# Editing a minibinder against a DUF3052 domain-containing protein

The target was a DUF3052 domain-containing protein from Rhodospirillales.

Target sequence: MVCAVIDPPAGFKHGLQASTASEPELILAFASDRASLGRVAARALDLYGVGGRLWFAYPKKTGPVRSDLDRDHGWEPLTQAGLLPVTQVALDNTWSALRFRLREEVPTLTRKV

Starting binder sequence: REFSPEERARFPRAFEAIREGESDEFLEEFGDEDFTARFFEFIRRNGSEREYARALAYILSRA

Modelled complex:
């Protein structure tokens, strides 16, 4: 599987391989706050392609890292680019990950059924 | 902090399913955010970094 990990925090152990220049199948981009989200979103969207999985990791409100991002706020760089949040998972006690999809990708997902 | 008896029984089976590519039994449970976070913690404490990376890629690819 071709994966891209963008700006992982020091000490976060993921072991995923760096992406190629082509469209990776999985993107995990870390954003500690809204300012960093703006930078990593631009990089992630340059890589993102139809059929890929785009995840943004951000600090949990219950975790030790303070952030102006949460599940419902700060995602304008993605929503203004036409993406919608669809799924969330917890990565650990510090980070949650939120999946975004282009709104027009629904037909592609439907065809898989 | 401690894993419950249920978690100690369940997480090794979930990890083995990922290693063997047979995860149907765990599809619903990996959709639960609390189960998934605890599973990652289990792998971090009891597995290698390579094993954690495999579990991470699996979970994020299937959701």
């Amino acid at each position: 599987m071709v994966c891209a990990v963008i700006d992982p925090p020091a000490g976060f152990k993921h072991g995923l391989q760096a992406s190629t220049a082509s469209e990776p199948e999985l993107i995990l981009a870390f954003a500690s706050d809204r300012a960093s989200l703006g930078r990593v979103a631009a990089r992630a969207l340059d890589l993102y392609g139809v059929g890929g999985r785009l995840w943004f990791a951000y600090p949990k409100k219950t975790g030790p890292v303070r952030s102006d991002l949460d599940r419902d706020h700060g995602w304008e760089p993605l929503t203004q680019a036409g993406l919608l949040p669809v799924t969330q998972v917890a990565l650990d006690n510090t980070w949650s990950a939120l999946r975004f999809r282009l709104r027009e990708e629904v037909p592609t997902l439907t065809r898989k059924v | 902090r401690e894993f419950s008896p249920e978690e100690r029984a369940r997480f090794p089976r979930a990890f083995e399913a990922i290693r063997e590519g047979e995860s149907d039994e765990f599809l619903e449970e990996f959709g639960d955010e609390d189960f998934t976070a605890r599973f990652f913690e289990f792998i971090r404490r009891n597995g290698s970094e390579r094993e954690y990376a495999r579990a991470l890629a699996y979970i994020l690819s299937r959701a």

Every structure and outcome here was computed, and no affinity was measured.

## Step 1: L60Q and S61D

Put simply, L60Q with S61D was predicted to make the binder stick less tightly than the reference, the best design so far, which here was the starting one. In the binder's fourth helix, L60 had rested on the target's L26, L28 and W55, and S61 against M1. Their backbones had hydrogen-bonded to W55 and R53, respectively. The variant had no reliable placement, but glutamine would be a poor match for so greasy a patch.

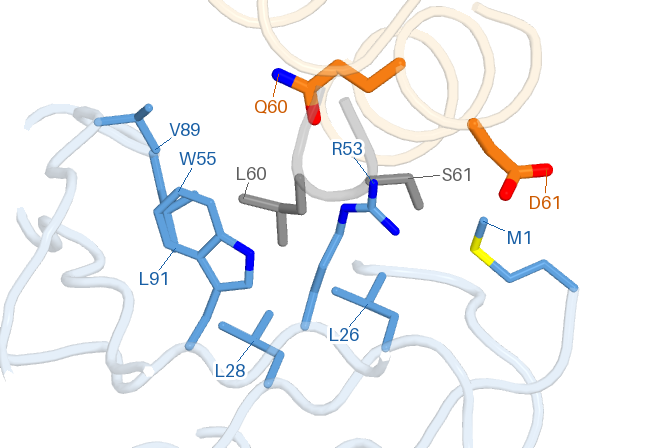
L60Q and S61D laid onto the earlier pose near target L26, L28, R53 and W55, with old side chains gray, new ones orange and target residues blue. Here and below, any dashes link polar atoms that lie close in one sampled model; the description keeps to bonds found in a majority of the models.

## Step 2: A37L, F40Y and E49I

The mutant carrying A37L, F40Y and E49I was classed as reducing predicted affinity. In the binder's third helix, A37 and F40 had touched the target's A90 and L91, while E49, in the fourth, had formed a salt bridge with target K13. Isoleucine cannot make that bridge, and the other two edits added bulk. With no trustworthy pose, I could not tell which mattered.

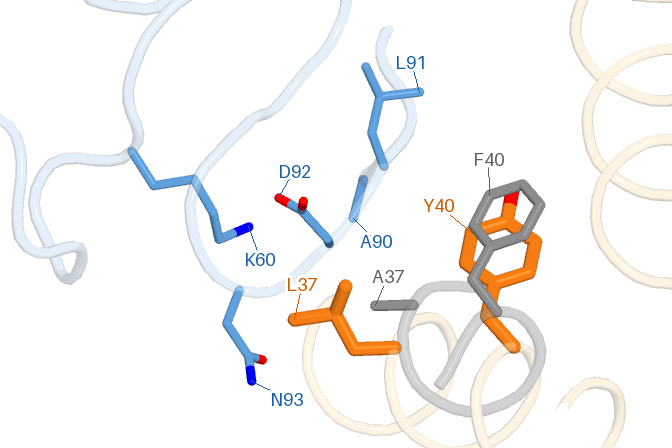
A37L and F40Y near target A90, L91, D92 and N93.

## Step 3: F40R, Y52W and A53H

Relative to the reference, F40R, Y52W and A53H made the modelled interaction weaker. Binder Y52 and A53 had lain along the target loop from K13 to L16. The new arrangement was uncertain, though larger rings could have crowded that loop, and arginine would have brought charge to the hydrophobic contact with target L91.

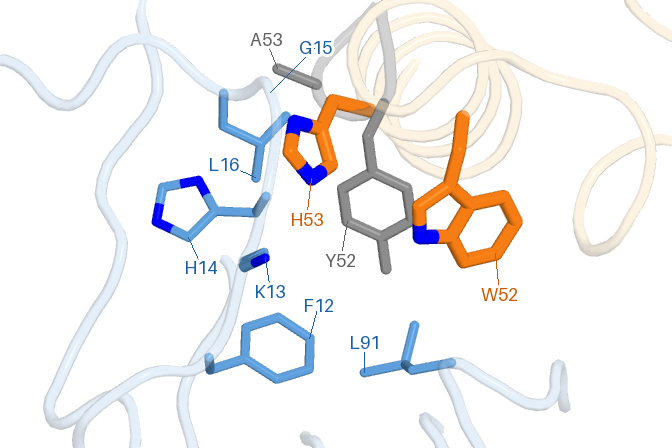
A53H and Y52W beside the target loop from F12 to L16, and L91.

## Step 4: L60R and S61T

Carrying L60R and S61T, the predicted complex appeared less stable than the reference. Again no convincing pose emerged. Serine to threonine is a modest change, so I suspected the arginine, whose charge would be costly to bury against the target's L26, L28 and W55.

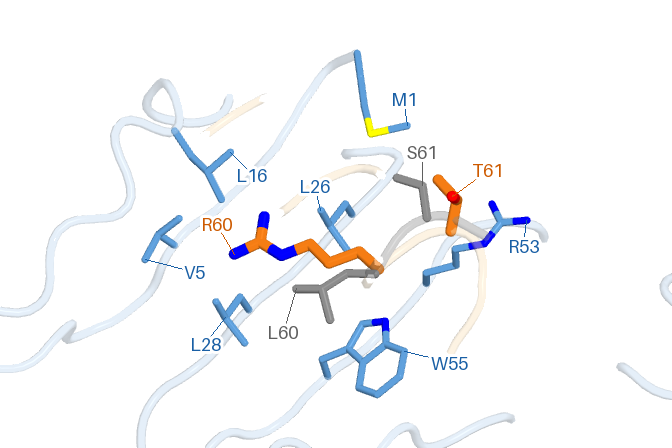
L60R and S61T laid onto the earlier pose near target M1, L26, L28 and W55.

## Step 5: L60Q and S61E

The calculation placed L60Q with S61E below the reference. Glutamate might in principle reach the target's R53, but the model could not position this binder with confidence. As in step 1, an acid at 61 did not make up for whatever the pair of edits cost, most plausibly the leucine's packing.

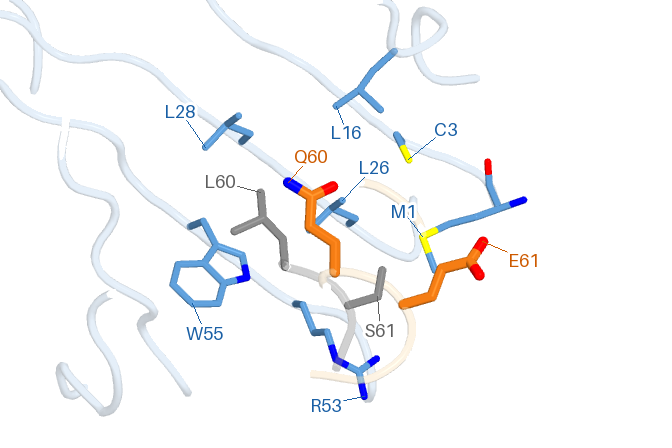
L60Q and S61E laid onto the earlier pose near target M1, L26, R53 and W55.

## Step 6: T36I, A37I, A53Y and S61W

In short, T36I, A37I, A53Y and S61W were expected to loosen the binder's hold. Binder T36 had only grazed target A90, while the small A37, A53 and S61 had sat against A90, the G15–L16 stretch and M1, respectively. No dependable pose resulted. Enlarging all four may have held the helices away from the surface.

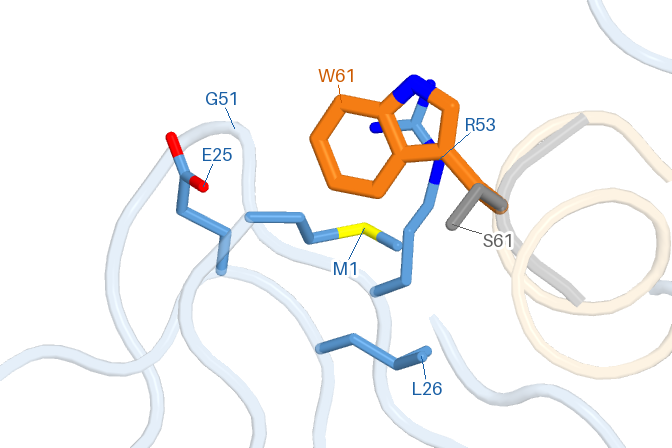
S61W near target M1, E25, L26 and R53.

## Step 7: L60Y and S61L

The L60Y, S61L mutant fell into the affinity-reducing class in the prediction, and its placement was again unresolved. Tyrosine is largely hydrophobic, but it is flat and ends in a hydroxyl. The target's L26, L28 and W55 may therefore select for leucine's shape too, although the larger residue at 61 could equally have been responsible.

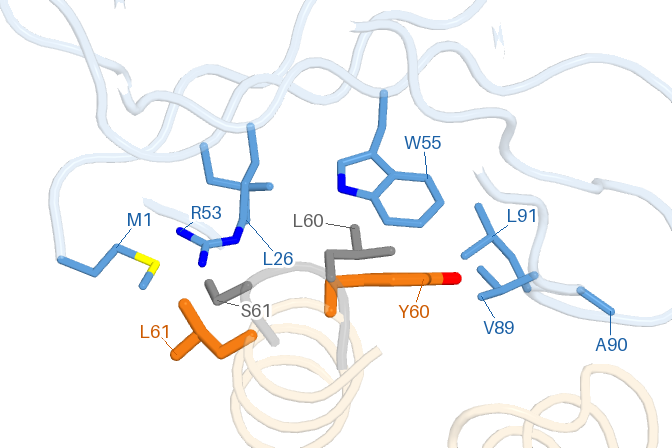
L60Y and S61L laid onto the earlier pose near target M1, L26, R53 and W55.

## Step 8: A57L and A63L

Compared with the reference, A57L and A63L strengthened the predicted interaction. Binder A57 had scarcely reached the target, whereas L57 settled against M1 and L16. At the binder's C terminus, L63 kept the backbone hydrogen bond to target R99 and added packing on W55 and T87. Both leucines seemed to fill space that alanine had left empty. Binder Y52 also traded its contact with target K13 for a hydrogen bond to the L91 backbone. This design became the reference.

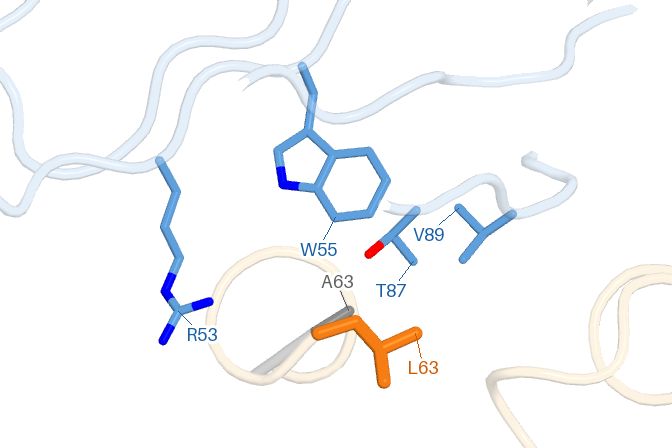
A63L among target R53, W55, T87 and V89.

## Step 9: F40K, L57F and L60E

With F40K, L57F and L60E, the modelled complex looked far less stable than the reference. No credible pose was found. The edits put charges where binder F40 had covered target A90 and L91 and where L60 had covered L26, L28 and W55, which probably spoiled both hydrophobic contacts. The effect of phenylalanine at 57, facing target M1 and L16, could not be separated out.

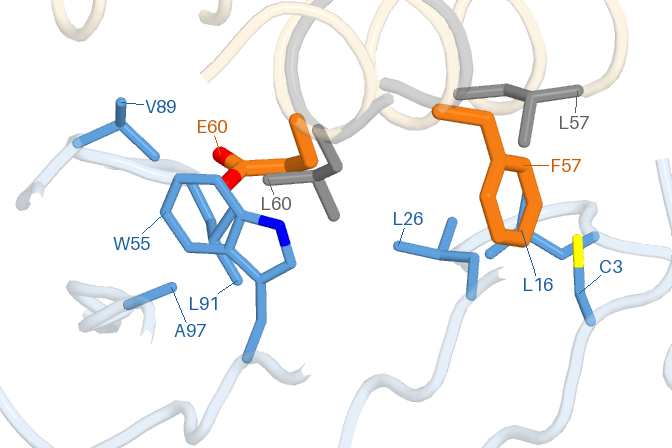
L60E and L57F laid onto the earlier pose near target L16, L26 and W55.

## Step 10: G31E and T36S

G31E with T36S ranked above the reference in predicted binding. In the binder's second helix, G31 had merely brushed target Q88, and E31 now leaned on T87. S36 packed on target A90 and hydrogen-bonded to its backbone, where threonine had hardly made contact. Losing the methyl may have let the hydroxyl approach the strand. Binder E33 also gained a salt bridge to target K60, and E41 a hydrogen bond to the N93 backbone. Both edits were carried forward.

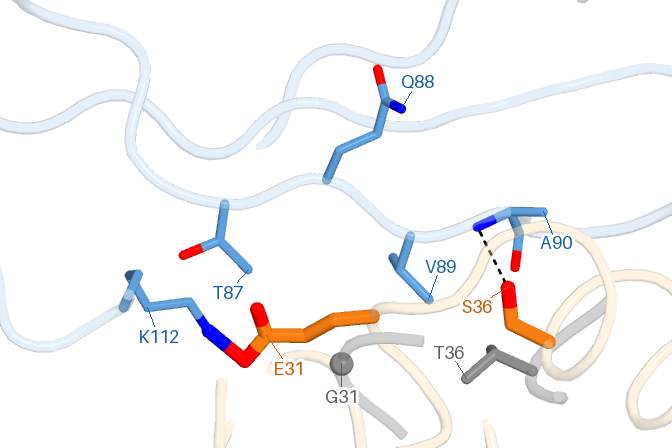
T36S and G31E near target T87, Q88, V89 and A90.

## Step 11: S36T, A37R, L57A and L63A

Put plainly, S36T, A37R, L57A and L63A were predicted to make the binder stick far less tightly. Three of these undid earlier edits. T36 touched target V89 but lacked the hydrogen bond to A90, and the two alanines gave up the packing on target M1, L16, W55 and T87. Binder R37 did rest on A90, but the lost contacts offered the likelier explanation.

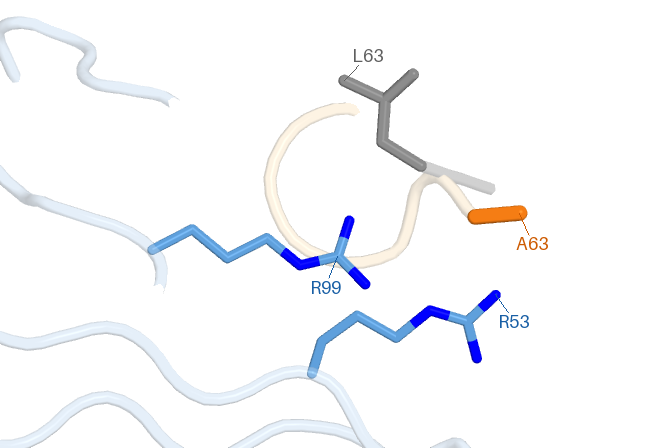
L63A near target R53 and R99, with the old binder laid onto the new pose.

## Step 12: E20R, E28P, E33D and A37R

The mutant combining E20R, E28P, E33D and A37R was classed as enhancing predicted affinity. Binder positions 20 and 28 made no lasting contact before or after. The shorter D33 kept the salt bridge to target K60 but lost hydrogen bonds to Q88 and S96 and packing on Q88 and A90. R37 reached target N93, packing and hydrogen-bonding where alanine had been marginal. That may have helped, although A37R was also present in step 11 and was never tested alone. All four edits entered the reference.

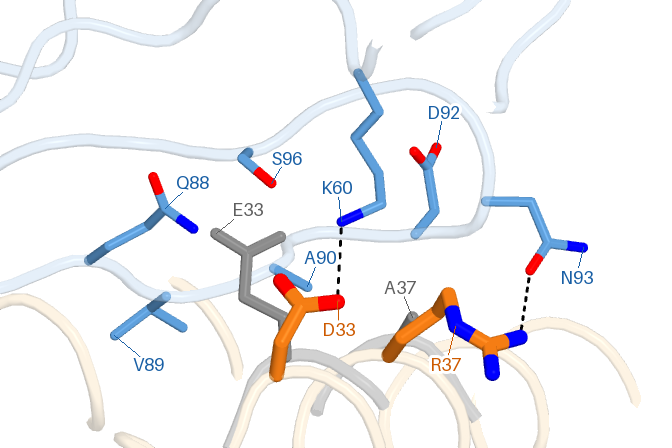
E33D and A37R near target K60, Q88, A90, N93 and S96.

## Step 13: D33Q, F40V and L56I

Against the reference, D33Q, F40V and L56I made the computed interaction much weaker. The pose shifted. Neutral Q33 gave up the salt bridge to target K60 and met V89 and the Q88 backbone instead. V40 hardly reached target L91, and I56 moved from L16 to F12 and L91. Binder S36 also lost its hold on A90. The new contacts apparently could not replace the old ones.

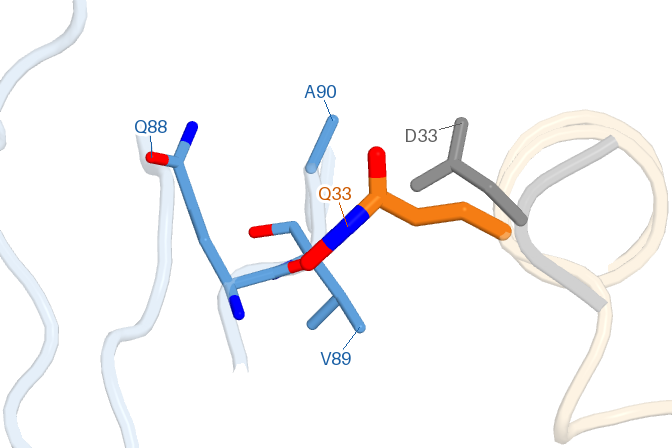
D33Q near target Q88, V89 and A90, with the old binder laid onto the new pose.

## Step 14: P12S, D32N and Y52F

Carrying P12S, D32N and Y52F, the complex appeared more stable than the reference in the model. Binder positions 12 and 32 had no regular contact with the target. F52 kept tyrosine's packing on target F12 and H14 without its hydrogen bond to the L91 backbone, suggesting that the hydroxyl was dispensable. Binder E41 lost its bond to target N93 but also moved away from D92, perhaps relieving repulsion between the two acids, while R37 gained contact with D92. The three edits were kept.

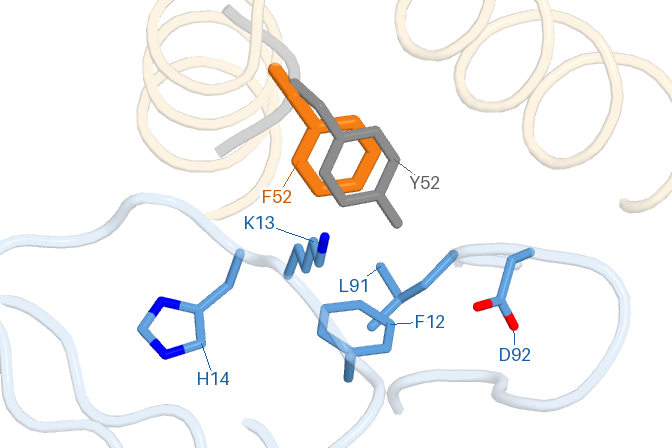
Y52F near target F12, H14, L91 and D92.

## Step 15: R37V and R62K

The prediction put R37V with R62K below the reference. Binder position 62 only skimmed target R53 with either side chain. V37 still touched target D92 but lost the packing and hydrogen bond with N93, and binder L60 slipped off L26. A long, positive side chain probably suited this polar, acidic turn better than valine did.

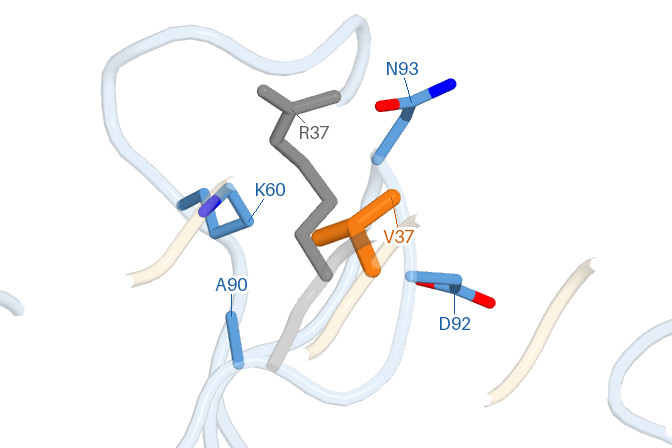
R37V near target K60, A90, D92 and N93.

## Step 16: S36R, F40Y, E49L and L56M

Simply put, S36R, F40Y, E49L and L56M were expected to weaken the binder's grip greatly. The pose moved. R36 lay on target V89 without serine's bond to A90, Y40 made only glancing contact with L91, and L49 lost the hydrogen bond that glutamate had by then formed with the G15 backbone. The salt bridge from binder D33 to target K60 also broke. Like I56 before it, M56 left target L16 for F12 and L91, hinting that leucine helped hold the helix in register.

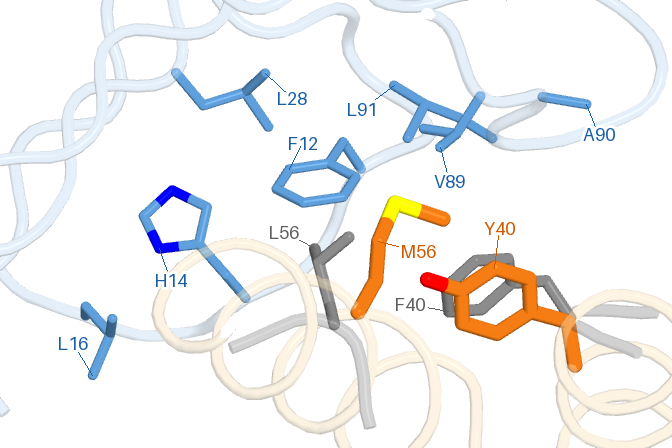
L56M and F40Y near target F12, L16, A90 and L91.

## Step 17: F15L, R19L, F30M and D34R

The F15L, R19L, F30M and D34R mutant was classed as affinity-enhancing in the prediction. The contacts did not explain this. Binder positions 15, 19 and 34 had no consistent target partner, M30 grazed target Q88 and V89 just as phenylalanine had, and R37 lost its hydrogen bond to N93. An effect on the binder's own fold or charge was possible. This design became the reference.

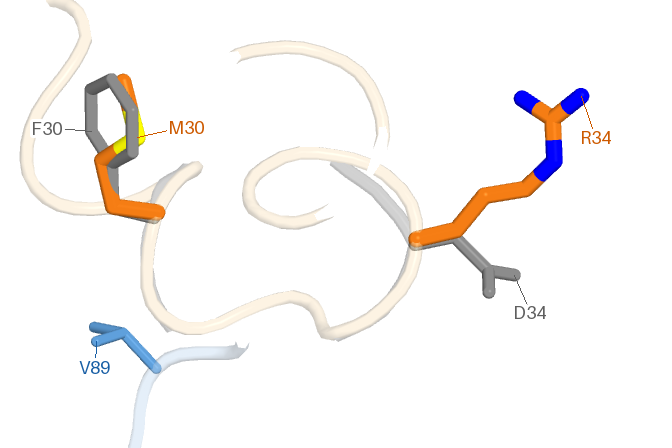
F30M and D34R near target V89.

## Step 18: R37S and F52W

Relative to the reference, R37S and F52W made the predicted interaction far weaker. S37 hydrogen-bonded to target N93 but lost arginine's packing on D92 and N93. W52 stayed on target F12 but exchanged H14 for L16, and binder E49 came off G15. The larger ring may have fitted this loop poorly, as it may have in step 3, but neither step isolated it.

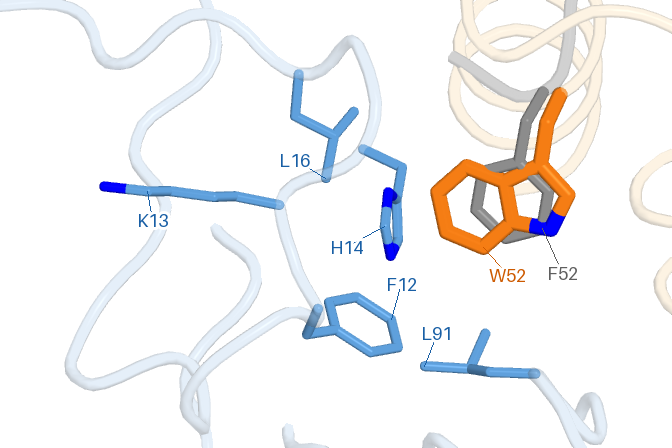
F52W near target F12, H14, L16 and L91.

## What this target wants from a binder

The best design came from step 17, with a confidently modelled interface and predicted binding far better than at the start.

Final binder sequence: REFSPEERARFSRALEAILRGESDEFLPEMENDRFSRRFFEFIRRNGSEREFARALLYILSRL

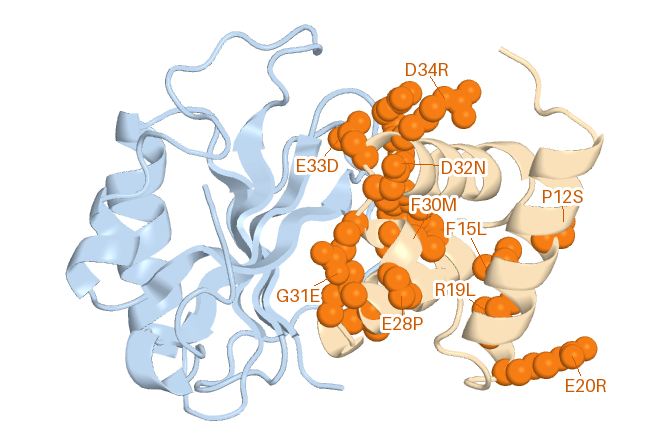
The whole final complex, with the target pale blue, the binder pale orange and side chains that differ from the start as orange spheres.

The predictions favored leucines along the binder's fourth helix and tail: L56 on target L16, L57 on C3 and L16, L60 on L26, L28 and W55, and L63 on W55 and T87. The backbones of binder residues 60, 61 and 63 hydrogen-bonded to target W55, R53 and R99. At the target's F12–L16 loop, they favored phenylalanine at 52 and a small alanine at 53, with binder E49 against G15 and R44 bonded to the K13 backbone.

On the other side, they favored F40 on target L91, with polar residues nearby: E31 on T87, an acid at 33 for K60, serine at 36 for the A90 backbone, and arginine at 37 along D92 and N93.

Since edits always came in groups, these preferences are inferences. The predictions argued against charge at binder position 40, any tested replacement of F40, L56 or L60, a return to alanine at 57 and 63, tryptophan at 52, and added bulk at 36, 53 or 61.